# Changing a minibinder against a molybdopterin synthase sulfur carrier subunit

The surface this binder covers runs from a loop bearing an exposed tyrosine, across strands and an aspartate-rich loop, to a proline-containing stretch near the C-terminus. It belongs to the molybdopterin synthase sulfur carrier subunit from unclassified Alphaproteobacteria.

Target sequence: MNITIQFYGAFRKLGSSQRITCESPSSIAQIKSVLSSILGEGHKALIKDSVMANDTDILPNDYILMKDCTLSILPPVCGG

The starting minibinder, 86 residues long: GTVTIEQQLEIPDSLSPEEQLEKVEEAAERVLRNRGVSFRLGERIITNKFLVGQYAGVKEGRRYNVTAFWSIKTKKLQVVRPPVSQ

Co-folded model of the target and the binder:
Amino acid sequence: MNITIQFYGAFRKLGSSQRITCESPSSIAQIKSVLSSILGEGHKALIKDSVMANDTDILPNDYILMKDCTLSILPPVCGG
Amino acid sequence: GTVTIEQQLEIPDSLSPEEQLEKVEEAAERVLRNRGVSFRLGERIITNKFLVGQYAGVKEGRRYNVTAFWSIKTKKLQVVRPPVSQ
Repeated sequence: MNITIQFYGAFRKLGSSQRITCESPSSIAQIKSVLSSILGEGHKALIKDSVMANDTDILPNDYILMKDCTLSILPPVCGG
Repeated sequence: GTVTIEQQLEIPDSLSPEEQLEKVEEAAERVLRNRGVSFRLGERIITNKFLVGQYAGVKEGRRYNVTAFWSIKTKKLQVVRPPVSQ
């Protein structure tokens, strides 16, 4: 399945969005793992601490996706 | 730990997106105060699908992030505290 992840906050330095291809079904946790592989190890902690949402709901890490959709990744507000 | 609060929040369509986000923030901050969380608003996100306020919070000496998410379609406010890794 194809998942489009819209970027916000700290992720905007990396582009506006990222498309990923993954197995159906996949959890939000698995989507985060795939995204970490694409963006690189330096972003792993940022992705782990981020909230995933669709148009209507925040989705917990164990939420299961079964078909193509668009998600938004909402990073934490932690500063250095 | 993760905490999820859900409630319906009606916001007039006549308000600007920024004014609508202020209403989301008022409701979310009331939830945080009622839970004893000290907080600071950090990131604000306005889209045509949802409005978001993100907060740095402290409770009982622990830091965490809080996300207030309001769906324009469903009028549902979610205030969540995702797991903090550090």

All structures and binding outcomes here are computed, with none measured in the lab. Each mutant carries one change to the binder and is compared with the reference, the best design up to that point.

## 1. T67W

Problem: Does T67W impair predicted binding to the target?

Solution: No; predicted binding is left intact, and the starting design remains the reference. On the binder's fourth strand, T67 rests against target I58. Tryptophan keeps that contact, reaches target V51, L74, P75 and P76, and hydrogen-bonds to the backbone of L74 and P75. The large ring evidently fits, but the contacts do not explain why it brings no advantage.

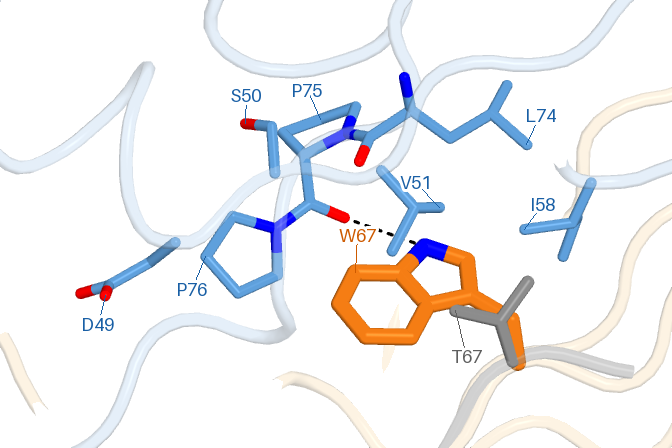
T67W near target V51, I58, L74, P75 and P76, with the old side chain gray, the new one orange and the target's residues blue. Only one of the repeated predictions is pictured each time, with dashes for its possible hydrogen bonds; the discussion ignores those that don't recur across predictions.

## 2. Q78F

Problem: Say we engineer Q78F into the binder. Gain, loss, or no real change in predicted binding?

Solution: A predicted loss, so the change is dropped. Binder Q78, on the fifth strand, touches target I58 and hydrogen-bonds to its backbone. Phenylalanine lies against target D57 and I58 but has no polar group to offer either, which may be the cost. Binder T47 also slips off target Y8.

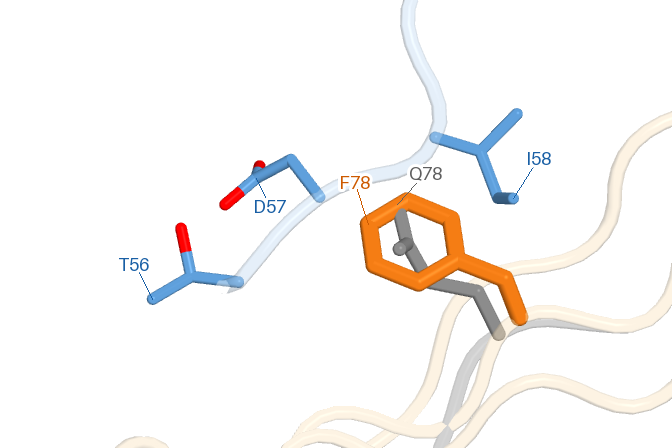
Q78F beside target T56, D57 and I58.

## 3. T47M

Problem: Is the T47M mutant predicted to be the better binder here?

Solution: No, it is predicted far worse and is set aside. Threonine and methionine both meet target Y8 from this binder loop. The difference appears nearby, where binder F50 loses contact with target D55 and S72. The longer side chain may disturb how the loop and the following strand sit on the target.

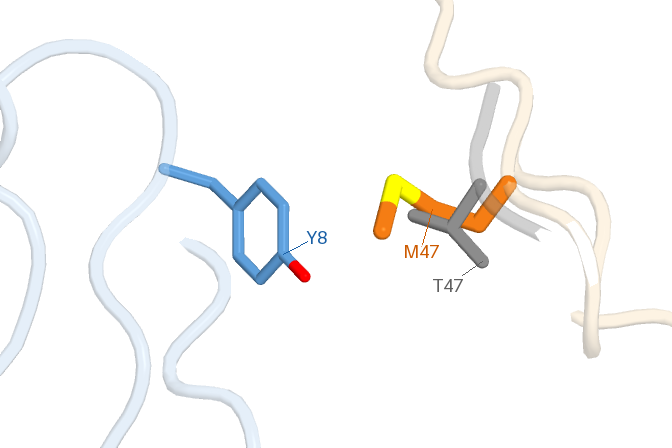
T47M next to target Y8.

## 4. F50E

Problem: Is the binder expected to bind better with F50E?

Solution: No, it is expected to be far worse, and phenylalanine stays. From the binder's third strand, F50 lies against target Y8, D55 and S72. The mutant cannot be placed reliably on the target, so its contacts are unknown. Plausibly, trading an aromatic ring for a carboxylate both removes packing and brings a negative charge too near D55.

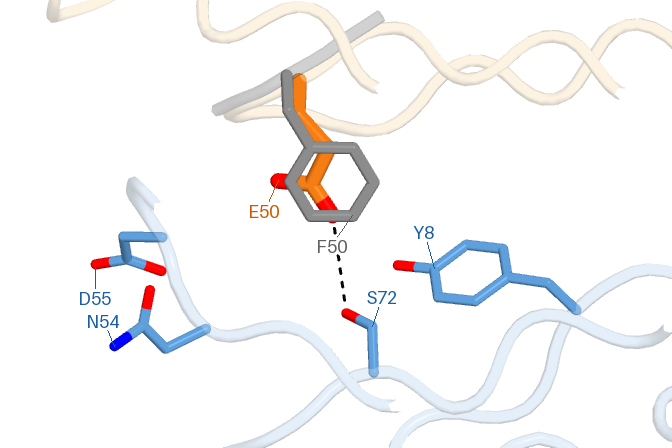
F50E with target Y8, N54, D55 and S72.

## 5. K76N

Problem: How would you describe the predicted impact of K76N on binding?

Solution: Strongly negative, most likely, so lysine is retained. Binder K76, on the fifth strand, forms a salt bridge with target D57. Asparagine is shorter and neutral, and the mutant yields no trustworthy bound arrangement. This suggests that the charge pair helps hold the binder in place.

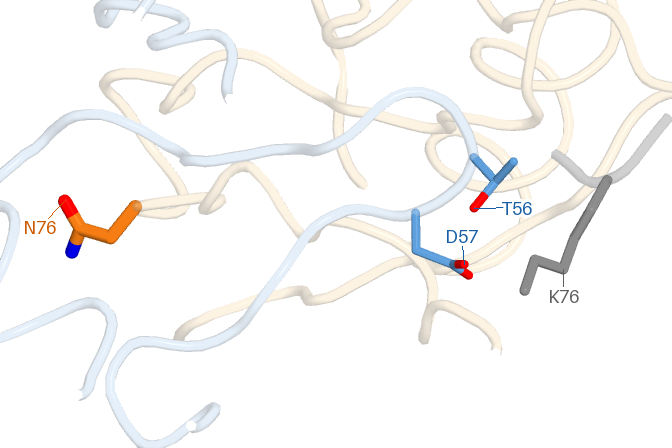
K76N near target T56 and D57, with the mutant laid onto the earlier design's pose.

## 6. Q78R

Problem: Would the Q78R mutant be predicted to bind better or worse than the reference?

Solution: Worse, by prediction, and it is not kept. Arginine still touches target I58 but gives up glutamine's hydrogen bond to that residue's backbone. It forms a salt bridge with target D57, while binder K76 loses its own. The two positive side chains seem to compete for one aspartate, so the new bridge merely replaces an existing one.

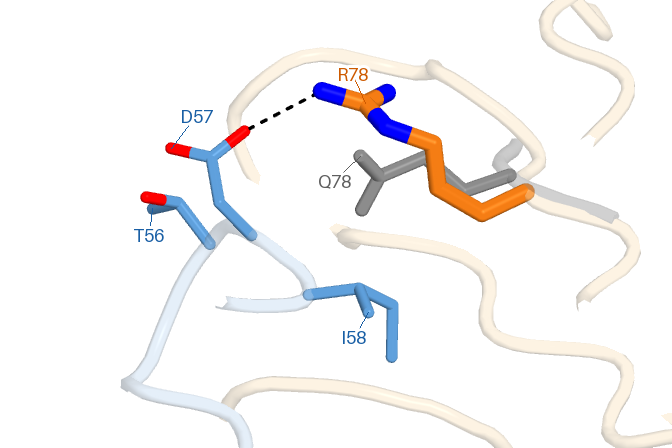
Q78R alongside target T56, D57 and I58.

## 7. P82K

Problem: Does P82K impair the binder's predicted hold on the target?

Solution: No, it improves predicted binding, and this mutant becomes the reference. Proline, on the binder's fifth strand, sits against target V51. Lysine instead hydrogen-bonds to the backbone of target K48 and S50. Those bonds may outweigh both the like charge of nearby target K32 and the loss of packing elsewhere, between binder V52 and target L74 and between binder Q78 and target I58.

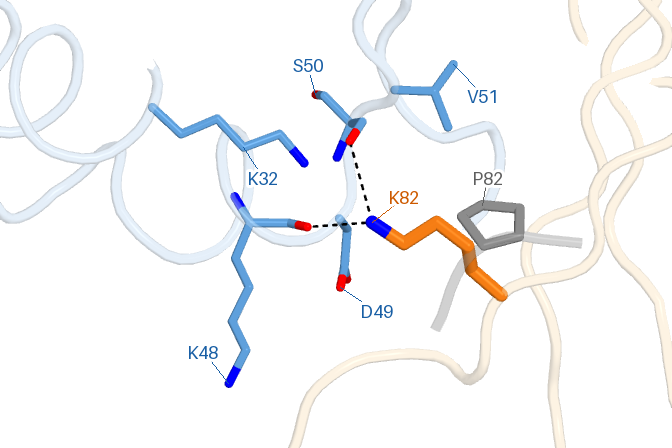
P82K among target K32, K48, D49, S50 and V51.

## 8. K76R

Problem: Suppose we put K76R into this reference. Is a gain, a loss or no real change expected?

Solution: No real change in predicted binding, so lysine stays. Arginine preserves the salt bridge to target D57, and binder Q78 regains its packing against target I58. Set beside the asparagine mutant, this suggests that a long, positively charged side chain is what counts, and either will serve.

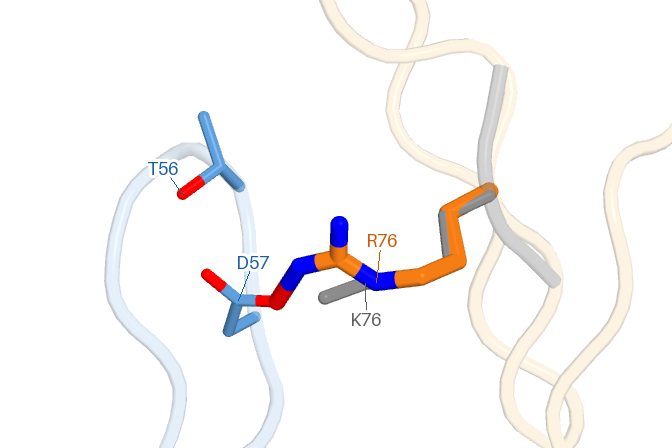
K76R by target T56 and D57.

## 9. Q78Y

Problem: Is Q78Y predicted to make the better binder?

Solution: No, it is predicted comparable and is not adopted. Tyrosine loses glutamine's hydrogen bond to the backbone of target I58, but lies against target D57 and I58 and hydrogen-bonds to D57. A polar bond that leaves binder K76's salt bridge undisturbed may be why it fares better than phenylalanine or arginine. The comparison is imperfect, since those changes were made without P82K.

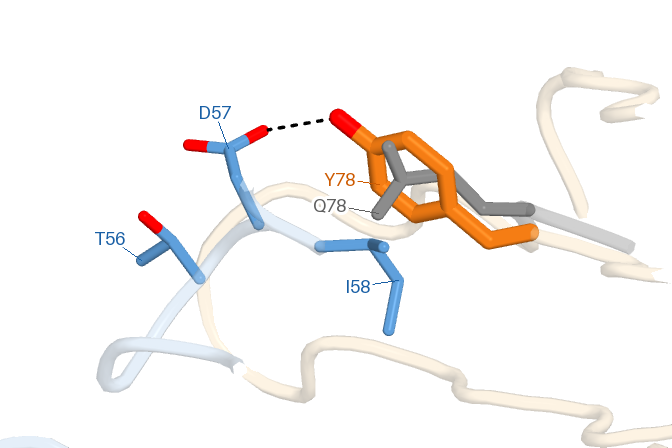
Q78Y with target T56, D57 and I58.

## 10. E43K

Problem: Does the modelled binder bind the target better with E43K?

Solution: No, the prediction is about the same, and the reference stands. Binder E43, on the second strand, only grazes target G9 and V77, and lysine finds no lasting contact. Reversing the charge probably matters little because this position lies at the rim of the interface.

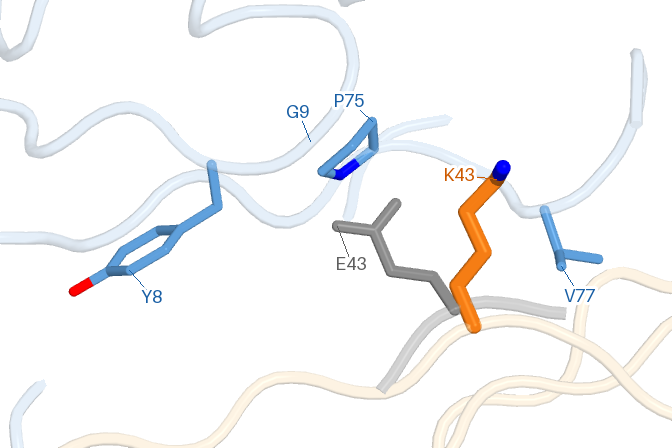
E43K in the vicinity of target Y8, G9, P75 and V77.

## 11. Q54M

Problem: What impact on binding is predicted for Q54M?

Solution: Negligible, most likely, so it is not carried forward. Binder Q54, on the third strand, hydrogen-bonds to the backbone of target P75. Methionine replaces that bond with nonpolar contact to the same proline, and binder V52 returns to target L74. The exchange looks roughly even, suggesting that the hydrogen bond is dispensable.

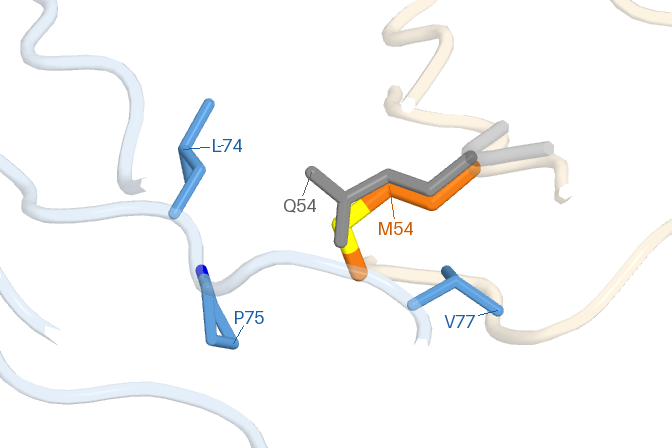
Q54M near target L74, P75 and V77.

## 12. S71Q

Problem: Should we expect the S71Q mutant to bind better or worse than the reference?

Solution: It is predicted far worse, so serine remains. Binder S71, on the fourth strand, sits against target T56. Glutamine keeps that contact and adds a hydrogen bond to the backbone of target D55. However, binder T74 comes away from target T56, and binder F50 from target S72. The longer side chain may crowd a close-fitting spot at its neighbours' expense.

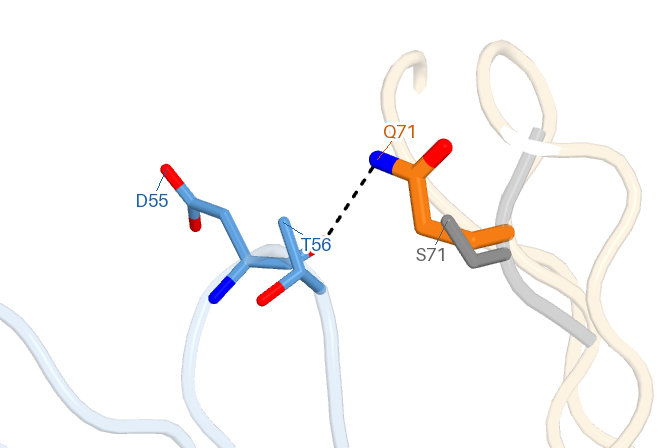
S71Q beside target D55 and T56.

## 13. A56S

Problem: Does A56S weaken predicted binding?

Solution: No; predicted binding is essentially unchanged, as is the reference. Binder A56, on the third strand, brushes target V77 and C78, and serine brushes only V77. Binder F69 picks up a contact with target L74, but the added hydroxyl finds no partner on the target and seems to contribute little.

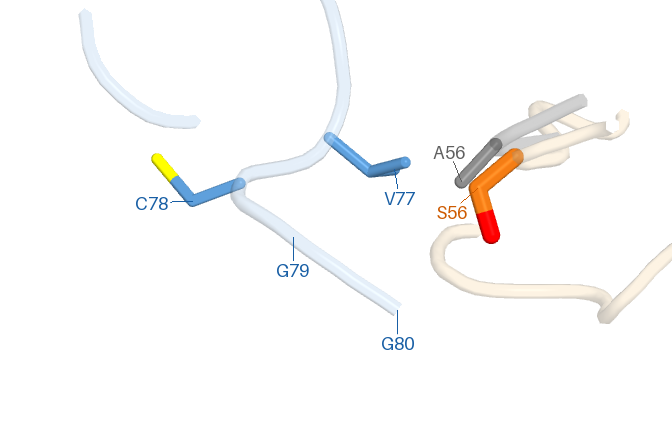
A56S near target V77, C78, G79 and G80.

## 14. K73S

Problem: Say we introduce K73S. Gain, loss, or no real change in the prediction?

Solution: No real change is predicted, and lysine is kept. From this binder loop, both lysine and serine make only glancing contact with target T56. Neither the length nor the charge of the side chain appears to matter much.

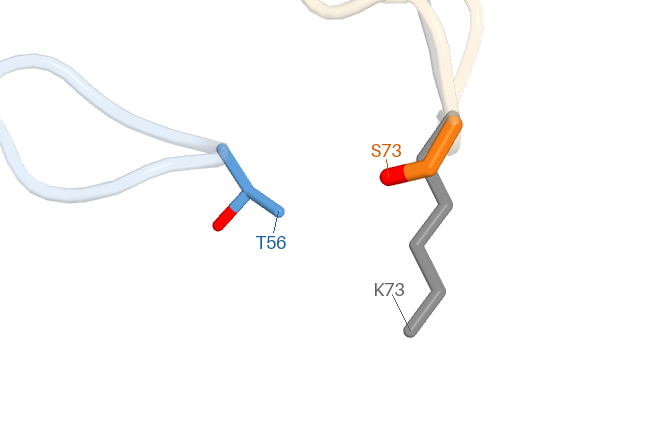
K73S next to target T56.

## 15. Q54I

Problem: Is the Q54I mutant predicted to outdo the reference?

Solution: Yes, it is predicted better and becomes the reference, with P82K retained. Isoleucine gives up glutamine's hydrogen bond to the backbone of target P75 and nestles against target P75, P76 and V77. Around it, binder V52 and F69 gain contact with target L74, and binder A56 settles against target V77. Methionine reached only P75, so the compact, branched shape probably matters as well as the hydrophobicity.

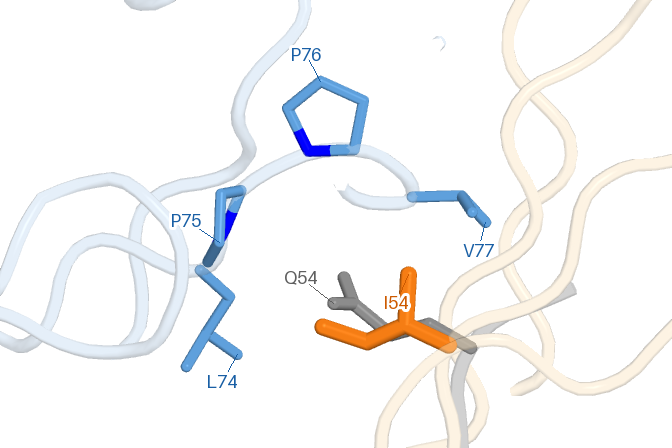
Q54I with target L74, P75, P76 and V77.

## 16. K76F

Problem: Is binding expected to be better with K76F?

Solution: No, it is expected to be worse, and the change is discarded. The salt bridge to target D57 disappears, and phenylalanine makes no stable contact in its place. Binder S85 also loses its packing against target K48. Both neutral replacements at position 76 fall behind while arginine holds level, which points to a need for positive charge.

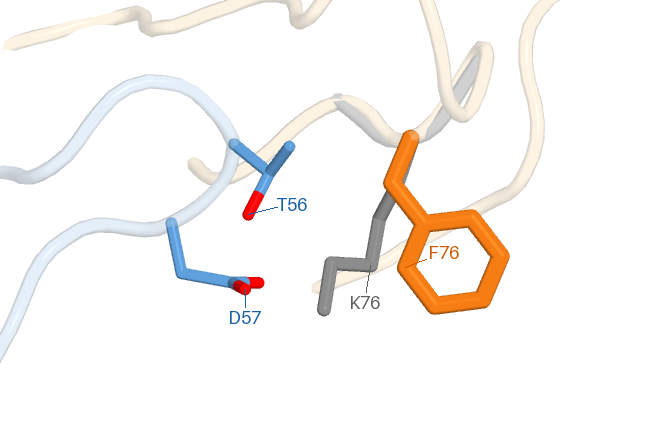
K76F near target T56 and D57.

## 17. K73V

Problem: How would you describe the expected effect of K73V on binding?

Solution: Most likely negligible, so the reference stays. In this reference, binder K73 rests against target T56, whereas valine makes no persistent contact with the target. As with serine, the result suggests that this loop position carries little of the interface.

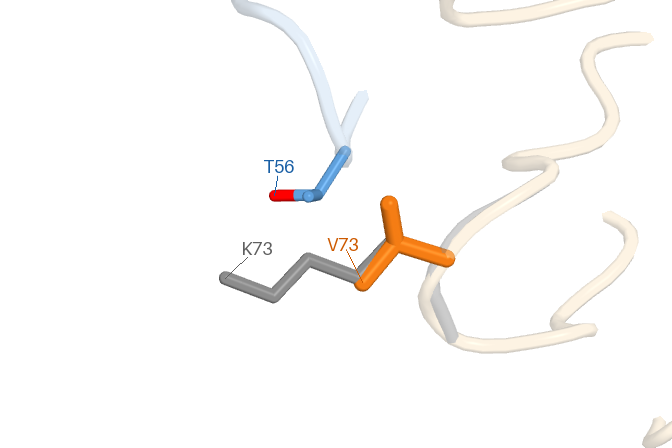
K73V by target T56.

## What this target wants from a binder

The best design overall carries Q54I and P82K, and is predicted to bind far better than the starting design, with a confidently modelled interface.

Final sequence: GTVTIEQQLEIPDSLSPEEQLEKVEEAAERVLRNRGVSFRLGERIITNKFLVGIYAGVKEGRRYNVTAFWSIKTKKLQVVRKPVSQ

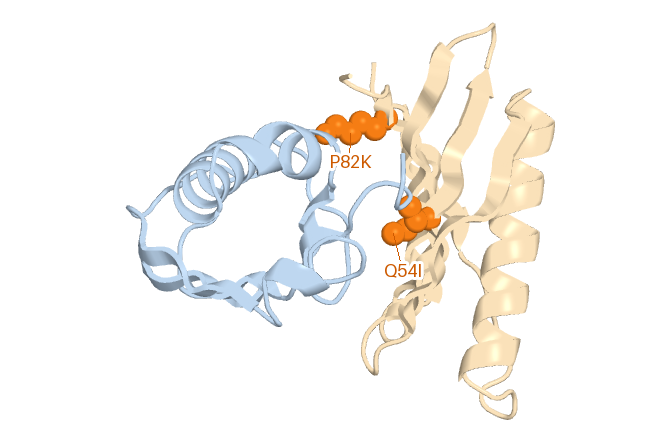
The whole final complex, with the target pale blue, the binder pale orange and the side chains that differ from the start as orange spheres.

The predictions favor a long, positive side chain at binder position 76 to pair with target D57, and phenylalanine over glutamate at position 50, beside target D55 and S72. They favor a branched hydrophobe at position 54 against target P75, P76 and V77, and lysine at position 82, within reach of the target's backbone around K48. Binder F69 spans target A53, T56, D57, I58 and L74, though its importance is untested.

Small side chains appear to suit binder positions 47 and 71, while position 78 does best with a neutral hydrogen-bonding one, glutamine or tyrosine. Positions 43, 56, 67 and 73 tolerate the changes tried without predicted gain.

The predictions argue against removing the charge at binder position 76, setting a rival positive charge or a purely nonpolar ring at 78, placing an acid at 50, or lengthening 47 or 71. Even a new hydrogen bond or salt bridge can accompany weaker predicted binding when neighbouring residues lose their contacts.